# An antibody Fv against SepF

Our target is the archaeal cell division protein SepF.

Target sequence: MDLDLSDYEEVVENEPAEMYIRIAELNNLNDIPDLKKEIYNGNMLLVDISLIKQDKFNLDRAIKELKQVVEDTHGDIAGIGEDQIILAPMGVRINRSKIIGAKK

Starting heavy (HC) and light (LC) chains, each numbered sequentially: VH: QVQLVQSGAEVKKPGASVKVSCKASGYRFRFYFMHWVRQAPGQGLEWMGWINIKNGLTNYTQMFQGRVTMTRDTSISTAYMEVSRLRSDDTAVYYCAREMDRNGLNGILDVWGKGTTVTVSS VL: QSALTQPPSASGSPGQSVTISCTGTSSDVGYSSYVSWYQQHPGKAPKLMIYEDSKRPSGVPDRFSGSKSGNTASLTVSGLQAEDEADYYCSSDADGIDVVFGGGTKLTVL

Modelled complex:
Amino acid sequence: MDLDLSDYEEVVENEPAEMYIRIAELNNLNDIPDLKKEIYNGNMLLVDISLIKQDKFNLDRAIKELKQVVEDTHGDIAGIGEDQIILAPMGVRINRSKIIGAKK
Amino acid sequence: QVQLVQSGAEVKKPGASVKVSCKASGYRFRFYFMHWVRQAPGQGLEWMGWINIKNGLTNYTQMFQGRVTMTRDTSISTAYMEVSRLRSDDTAVYYCAREMDRNGLNGILDVWGKGTTVTVSS
Amino acid sequence: QSALTQPPSASGSPGQSVTISCTGTSSDVGYSSYVSWYQQHPGKAPKLMIYEDSKRPSGVPDRFSGSKSGNTASLTVSGLQAEDEADYYCSSDADGIDVVFGGGTKLTVL
């Protein structure tokens, strides 16, 4: 049975959260201001970078800008796999040690 | 009904500090950014920075970096702005102003305090 | 630091229309930035008149309208009335997190 996430979202919206995990796709440098605003708002980001990776110059610039915002806010940033990065806001750290799958 | 009530006028000497308060009412104080804007006599509006009331994160314009401190006390719904090492060109009206959107940061200031006049003179 | 350029003054007779311009760079006005407009009477705090380029807050008459084209935002005040005499400021979130104001335009009703 598949859950209807729209029904579930309605229930969740009655109890607003202190922090959200926001999902984004980074396509070009014009997306960066909105990502920064999420970090300033105290939210976490999971960002798919697969489309911008083909443009190494703009990817490097985007990552540099995102690193700056987490440094300024005392947050954190880390890569997850090949195509995703996670950004954490003030007061949240990303533990780089895996709980499961660290050792085989 | 949404209101921002600021502290009264201040007269200070150069080198002193001033701390202006801004008490909010009529809305969920912790969910809205607060901005501070000043206006020197006969001059335009000058944005100083914002504070995220929820977590205390601040962002100041480069001109004020190192001289301004924005804080808040959520238990009494009050934001504070302090300027240190005052100079005569810090004479201005200082406004607090609320970000319009809940959990938003778009630079849209829908509710303003009436302003606090700070005069810096010897 | 970016600057928004406004004419220092504008004027019109009662019943006429006046347009005040606000020009910046593509990052200040045209690209991904929202422009707001504020009215300020002497001795008073600014009042938000237009947000998101063209939207009016509740209680602002529809004779105040905003538009944006390229790197220029415009505030149009139609049907000028004496109480419209005030200073008008545009603003934007220039780099996505900071706020910048224009230098202001003094509107005189003749």

Every structure and binding change you will meet here is a model's prediction, not an experimental observation.

## CDR-H2 and its neighbours

We try HC L57F + LC Y31E, and binding to the target drops sharply, per the model. In the parent, our best design so far, HC Leu57 rests against the target's Tyr40 and Thr73, while LC Tyr31 lies against the target's Asn30 and hydrogen-bonds to it. The variant cannot be placed on the target with confidence. A bulkier ring may crowd the first site, or a glutamate may suit the second poorly.

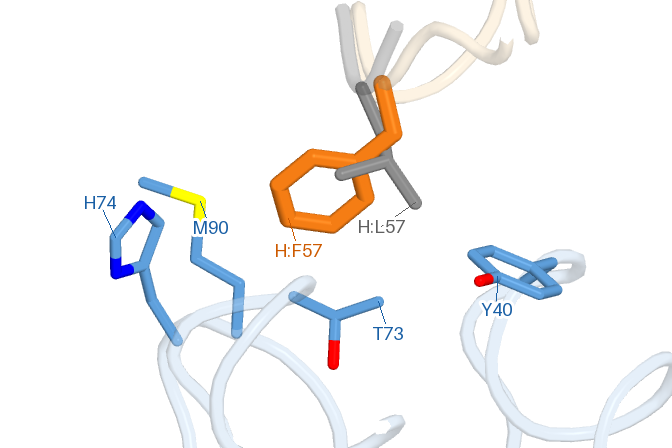
HC L57F beside the target's Tyr40, Thr73, His74 and Met90, with the old side chain gray, the new one orange and target residues blue. These views use one predicted model apiece and draw its polar contacts as dashes; a bond that most other predictions lack is treated as absent in the text.

Variant HC K54V + HC R102E brings a large predicted loss of affinity. HC Lys54 in CDR-H2 hydrogen-bonds to the backbone of the target's Glu18, and HC Arg102 in CDR-H3 grazes the target's Pro16. After the changes, no reliable pose emerges. Two positive charges disappear and a negative one arrives near an acidic target loop, so electrostatics is a plausible explanation.

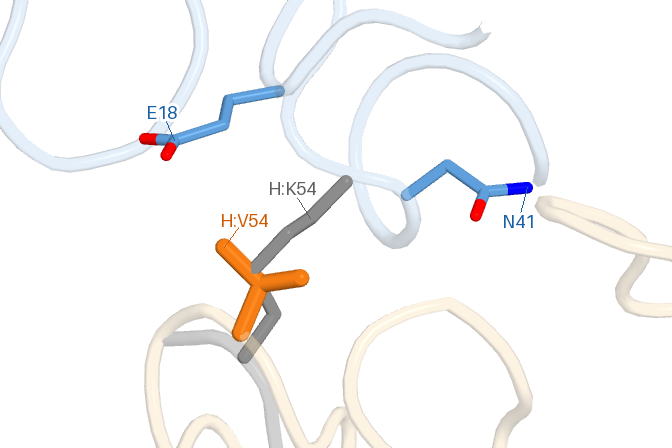
HC K54V with the target's Glu18 and Asn41.

It would seem that HC N55S + HC L57K leaves predicted affinity far lower. HC Asn55 only brushes the target's Tyr40, Gly42 and Met90, and again the model finds no convincing complex. Lysine puts a charge where leucine offers a nonpolar surface to the target's Tyr40 and Thr73. That could be costly, though the serine may share the blame.

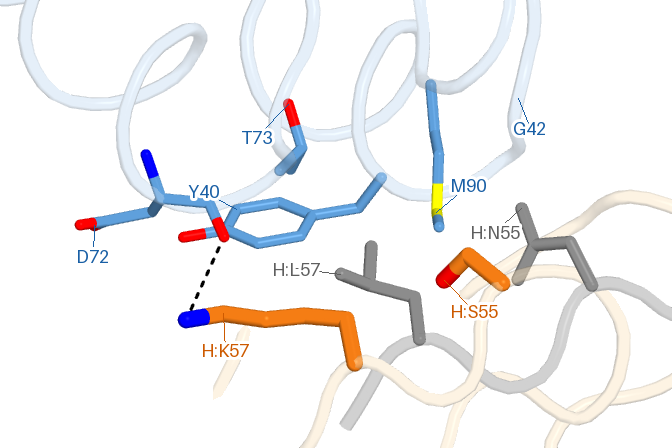
HC N55S + HC L57K with the target's Tyr40, Gly42, Asp72, Thr73 and Met90.

## The light chain loops and Asn41 of the target

We try HC N103S + LC Y31N, and modelled binding holds steady. At HC position 103 in CDR-H3, serine skims the target's Asn41 just as asparagine does. In CDR-L1, the shorter LC Asn31 gives up the tyrosine's hold on the target's Asn30, at little apparent cost. We keep the parent.

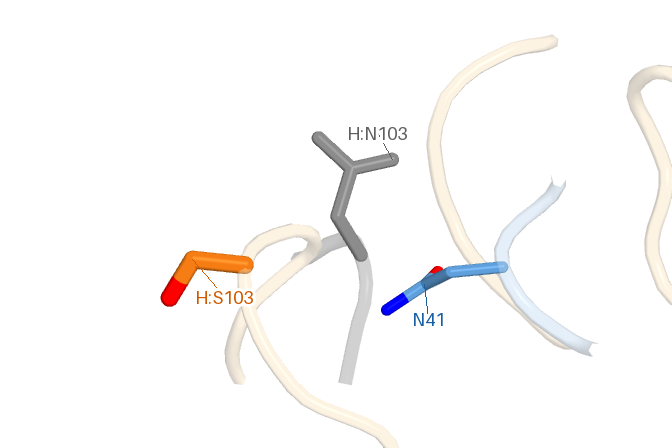
HC N103S next to the target's Asn41.

Variant LC Y31T, on its own, comes out level in predicted affinity. Threonine makes no lasting contact with the target, so both the hydrogen bond and the packing against the target's Asn30 are gone. Here is a useful lesson: a contact can look persuasive and still be dispensable. The parent stays.

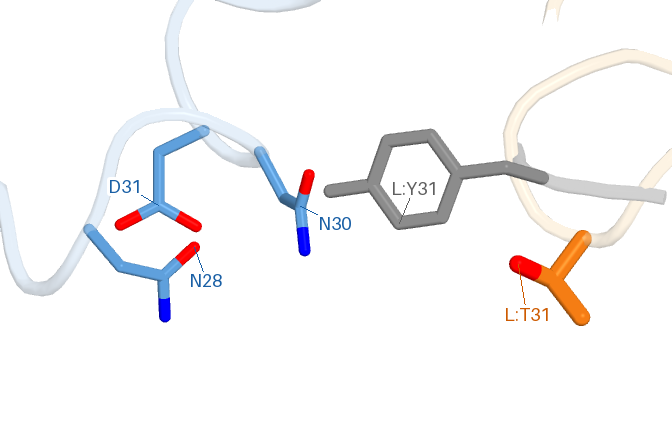
LC Y31T with the target's Asn28, Asn30 and Asp31.

It appears that HC F33D + LC G96Q leaves expected affinity much lower. HC Phe33 in CDR-H1 leans on the target's Asn41, and LC Gly96 in CDR-L3 sits lightly against the target's Pro33 and Lys37. The variant has no dependable pose. Replacing a ring with a charge could spoil the packing, and glutamine could crowd the space at the glycine; we cannot separate the two.

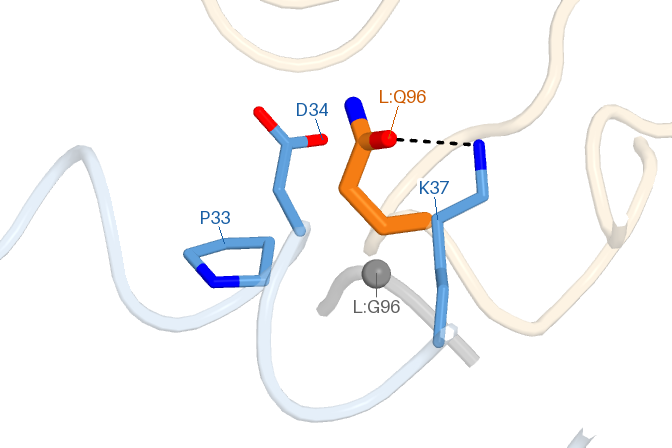
LC G96Q with the target's Pro33, Asp34 and Lys37.

We try LC S32R + LC D93E, and binding rises, according to the model. LC Ser32 has no regular partner, whereas arginine reaches the target's Asp34 and forms a salt bridge. In CDR-L3, the longer LC Glu93 preserves the aspartate's salt bridge to the target's Lys37. Opposite charges now meet on successive turns of one target helix, which probably explains the gain, though neither change is tested alone. This variant becomes the parent.

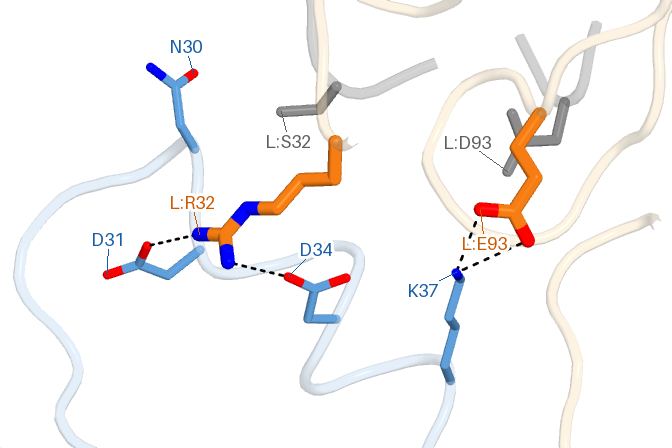
LC S32R + LC D93E with the target's Asn30, Asp31, Asp34 and Lys37.

## Around the target's Tyr40 and Pro16

Variant HC L57W gives a predicted loss of affinity. In this parent, HC Leu57 nestles against the target's Thr73 and Met90. Tryptophan touches those and reaches the target's Tyr40 and Pro89 too, so the contacts alone do not explain the loss. Perhaps the large ring fits only with some strain, which would agree with the phenylalanine variant we saw earlier.

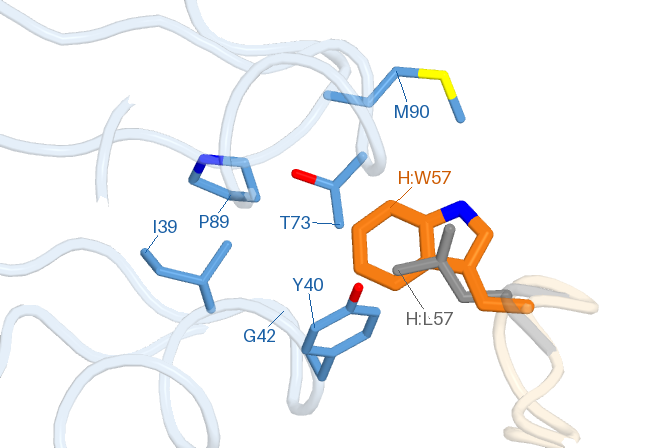
HC L57W among the target's Ile39, Tyr40, Gly42, Thr73, Pro89 and Met90.

It would seem that HC R30K + HC R102F leaves modelled affinity where it was. In CDR-H1, lysine keeps the arginine's salt bridge to the target's Glu18. HC Phe102 lies against the target's Pro16, as the arginine does, and HC Lys54 picks up a hydrogen bond to the backbone of the target's Asn41. Each replacement seems to do its predecessor's job, and we retain the parent.

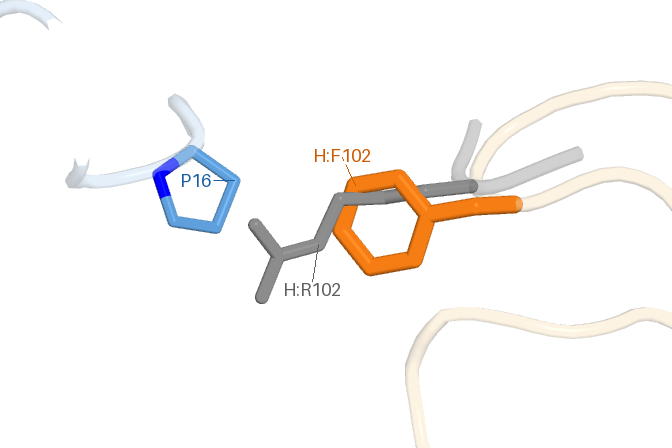
HC R102F beside the target's Pro16.

We try HC R102Q + LC Y31P, and computed binding holds steady. Glutamine also covers the target's Pro16, suggesting that this contact needs no positive charge. Proline loses LC Tyr31's contacts with the target's Pro33 and Asn30 backbone, and HC Leu57 slips off the target's Met90. Perhaps in compensation, LC Arg32 engages the target's Asn30 and HC Phe31 meets the target's Glu18. Neither change is kept.

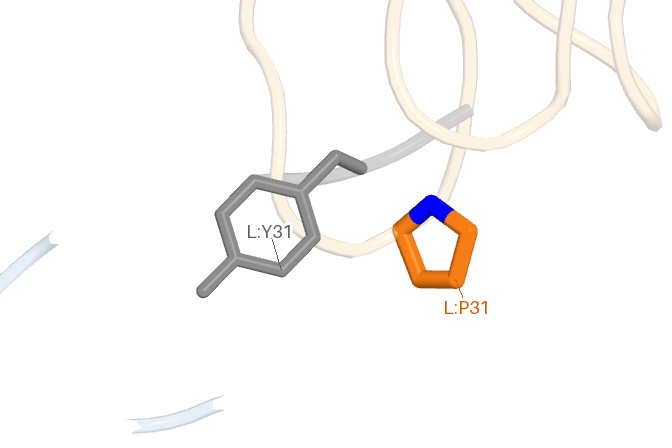
LC Y31P, with the old binder laid onto the new pose and no target residue near enough to draw.

Variant HC W50F delivers a predicted gain in affinity, and this time one change owns the result. Both the old tryptophan and the new phenylalanine in CDR-H2 sit against the target's Tyr40, so the partner is the same. My inference is that the smaller ring preserves aromatic packing while letting the tyrosine settle more comfortably. We carry this forward as the parent.

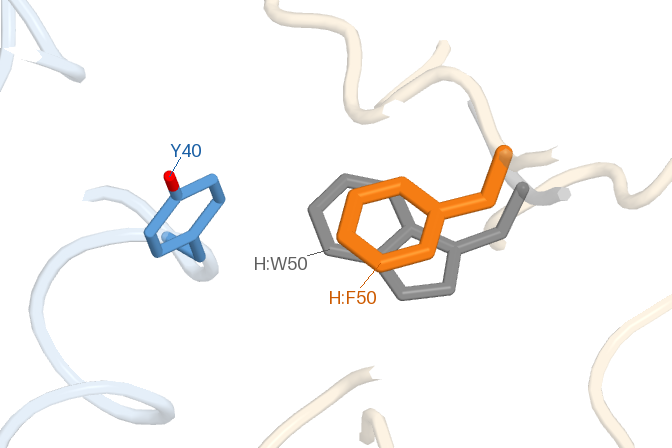
HC W50F against the target's Tyr40.

It looks as though HC N103L + HC L105F leaves predicted affinity unchanged. HC Asn103 has a backbone hydrogen bond to the target's Asn41; leucine instead contacts the target's Pro16. HC Leu105 only grazes the target's Lys37, Tyr40 and Asn41, whereas phenylalanine presses on that lysine and bonds to that asparagine through its own backbone. Meanwhile HC Phe33 loses the target's Asn41. The trades seem to cancel, and the parent stands.

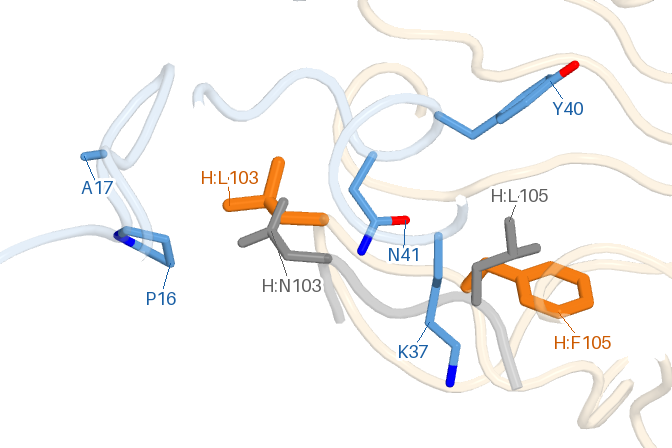
HC N103L + HC L105F with the target's Pro16, Ala17, Lys37, Tyr40 and Asn41.

We try HC L57S + LC I97F, and binding falls steeply, per the model. The parent's HC Leu57 covers the target's Tyr40, Thr73 and Met90, while LC Ile97 in CDR-L3 tucks against the target's Lys36, Lys37 and Tyr40. No trustworthy pose survives. Serine may leave a gap on one flank of the tyrosine, and phenylalanine may overfill the other.

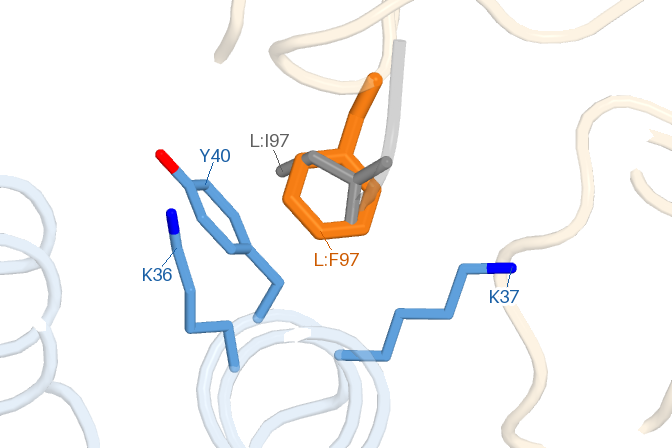
LC I97F with the target's Lys36, Lys37 and Tyr40.

## The target's charged residues and their surroundings

Variant HC N59I + LC R32K shows a predicted loss of affinity. Isoleucine turns HC Asn59's glancing contact with the target's Tyr40 into real packing, and lysine keeps the salt bridge to the target's Asp34. The contacts therefore give no clear reason. Arginine's broad, hydrogen-bonding tip may serve better than lysine's, or the branched isoleucine may sit awkwardly in CDR-H2.

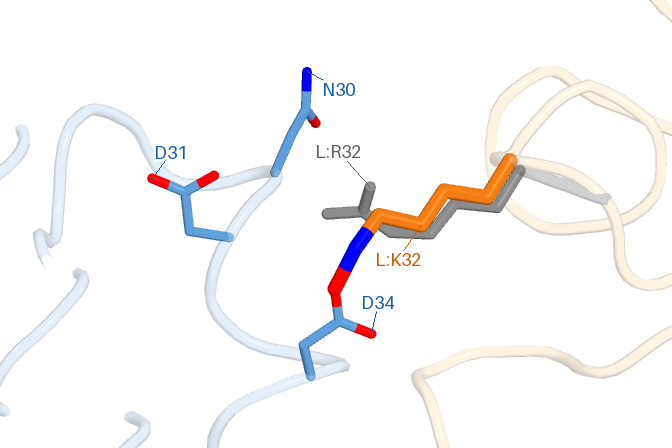
LC R32K with the target's Asn30, Asp31 and Asp34.

It would seem that HC K54R + LC Y34A leaves expected affinity about where it was. Arginine remains positive and trades the lysine's hydrogen bond to the target's Glu18 backbone for one to the target's Asn41 backbone. At LC position 34 in CDR-L1, neither tyrosine nor alanine consistently touches the target, so there is presumably little to lose. We stay with the parent.

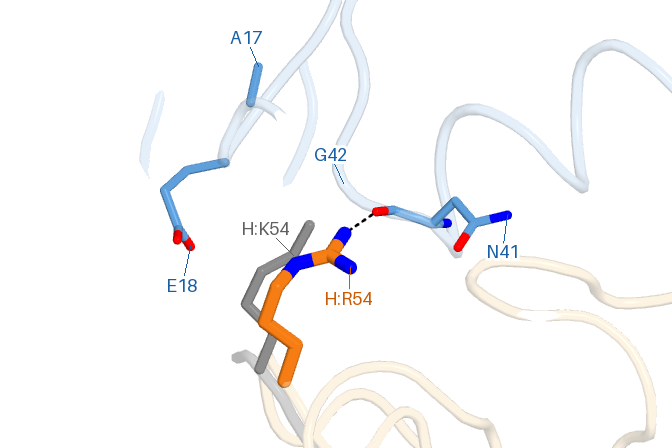
HC K54R with the target's Ala17, Glu18, Asn41 and Gly42.

We try HC R30S + HC N59D, and modelled binding drops. Serine loses HC Arg30's salt bridge to the target's Glu18, while aspartate brushes the target's Tyr40 much as asparagine does. Elsewhere, HC Asn55 gains the target's Met90 and LC Tyr31 leaves the target's Pro33. Since lysine at HC position 30 keeps the bridge and is tolerated, I suspect the missing charge, although the new aspartate could contribute.

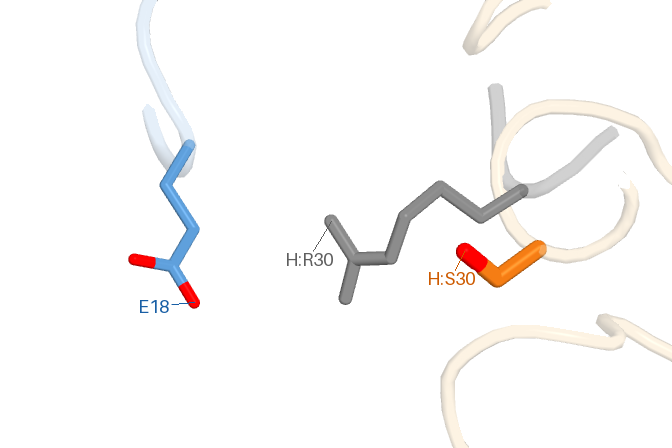
HC R30S near the target's Glu18.

Variant HC N106Y is predicted to match the parent in affinity. HC Asn106 in CDR-H3 hydrogen-bonds to the target's Lys37, which tyrosine merely skims. LC Arg32, meanwhile, gains a hydrogen bond to the backbone of the target's Asn30. Either the lost bond matters little or the new one offsets it. The asparagine stays.

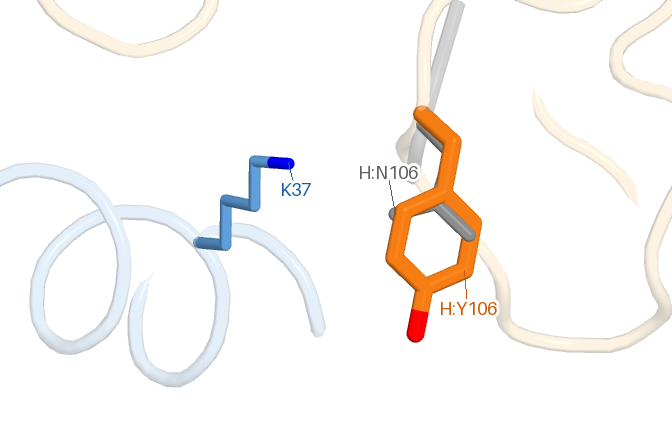
HC N106Y beside the target's Lys37.

It appears that HC R102F + LC I97V leaves predicted affinity higher. Phenylalanine keeps the contact with the target's Pro16, and valine keeps those with the target's Lys36, Lys37 and Tyr40. HC Asn59 now settles against that tyrosine, and the backbone of LC Asp95 hydrogen-bonds to the target's Lys36, while HC Lys54 releases the target's Glu18 backbone. The smaller valine may let CDR-L3 sit closer. HC R102F gave no gain in an earlier pairing, but nothing isolates either change. We adopt both.

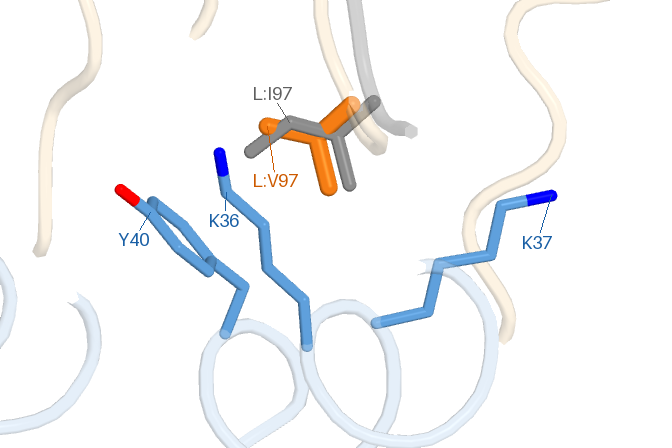
LC I97V with the target's Lys36, Lys37 and Tyr40.

## The whole interface

That variant is our best overall, carrying HC W50F + HC R102F + LC S32R + LC D93E + LC I97V. It is predicted to bind far better than the starting design, with a confidently modelled interface.

Final sequences: VH: QVQLVQSGAEVKKPGASVKVSCKASGYRFRFYFMHWVRQAPGQGLEWMGFINIKNGLTNYTQMFQGRVTMTRDTSISTAYMEVSRLRSDDTAVYYCAREMDFNGLNGILDVWGKGTTVTVSS VL: QSALTQPPSASGSPGQSVTISCTGTSSDVGYRSYVSWYQQHPGKAPKLMIYEDSKRPSGVPDRFSGSKSGNTASLTVSGLQAEDEADYYCSSEADGVDVVFGGGTKLTVL

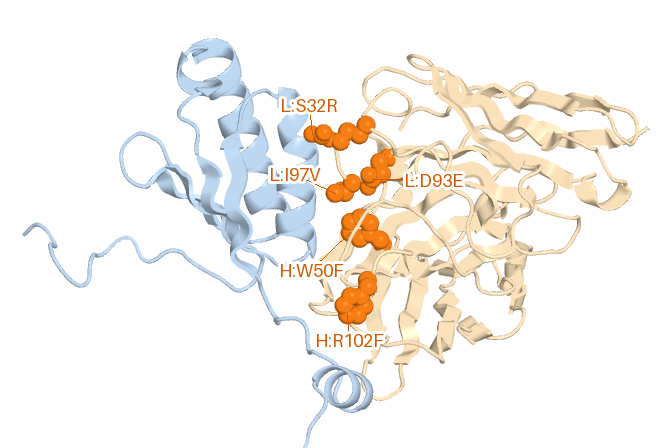
The final complex, with the target pale blue, the binder pale orange and the side chains that differ from the start as orange spheres.

So what does SepF want from a binder? At the centre, the predictions favor moderately sized nonpolar side chains around the target's helical Tyr40: HC Phe50, HC Leu57 and LC Val97. HC Asn52 hydrogen-bonds to that tyrosine's backbone, HC Asn59 lies against it, and HC Phe33 covers the target's neighbouring Asn41.

Around that centre, they favor complementary charges. LC Arg32 pairs with the target's Asp31 and Asp34, LC Glu93 with the target's Lys37, and HC Arg28 and HC Arg30 with the target's Glu15 and Glu18, respectively. Lysine also appears to serve at HC position 30. There is more freedom at LC position 31, which accepts asparagine, threonine or proline, and at HC position 102, where arginine, glutamine and phenylalanine all cover the target's Pro16.

The predictions argue against extra bulk near the target's Tyr40, and against replacing HC Leu57, since every variant that does so fares worse. More tentatively, because these changes come in pairs, avoid stripping positive charge from beside the target's Glu18, or introducing acidic residues at HC positions 33 and 102. In these models, good fit and matched charge seem to count for more than simply touching more of the target.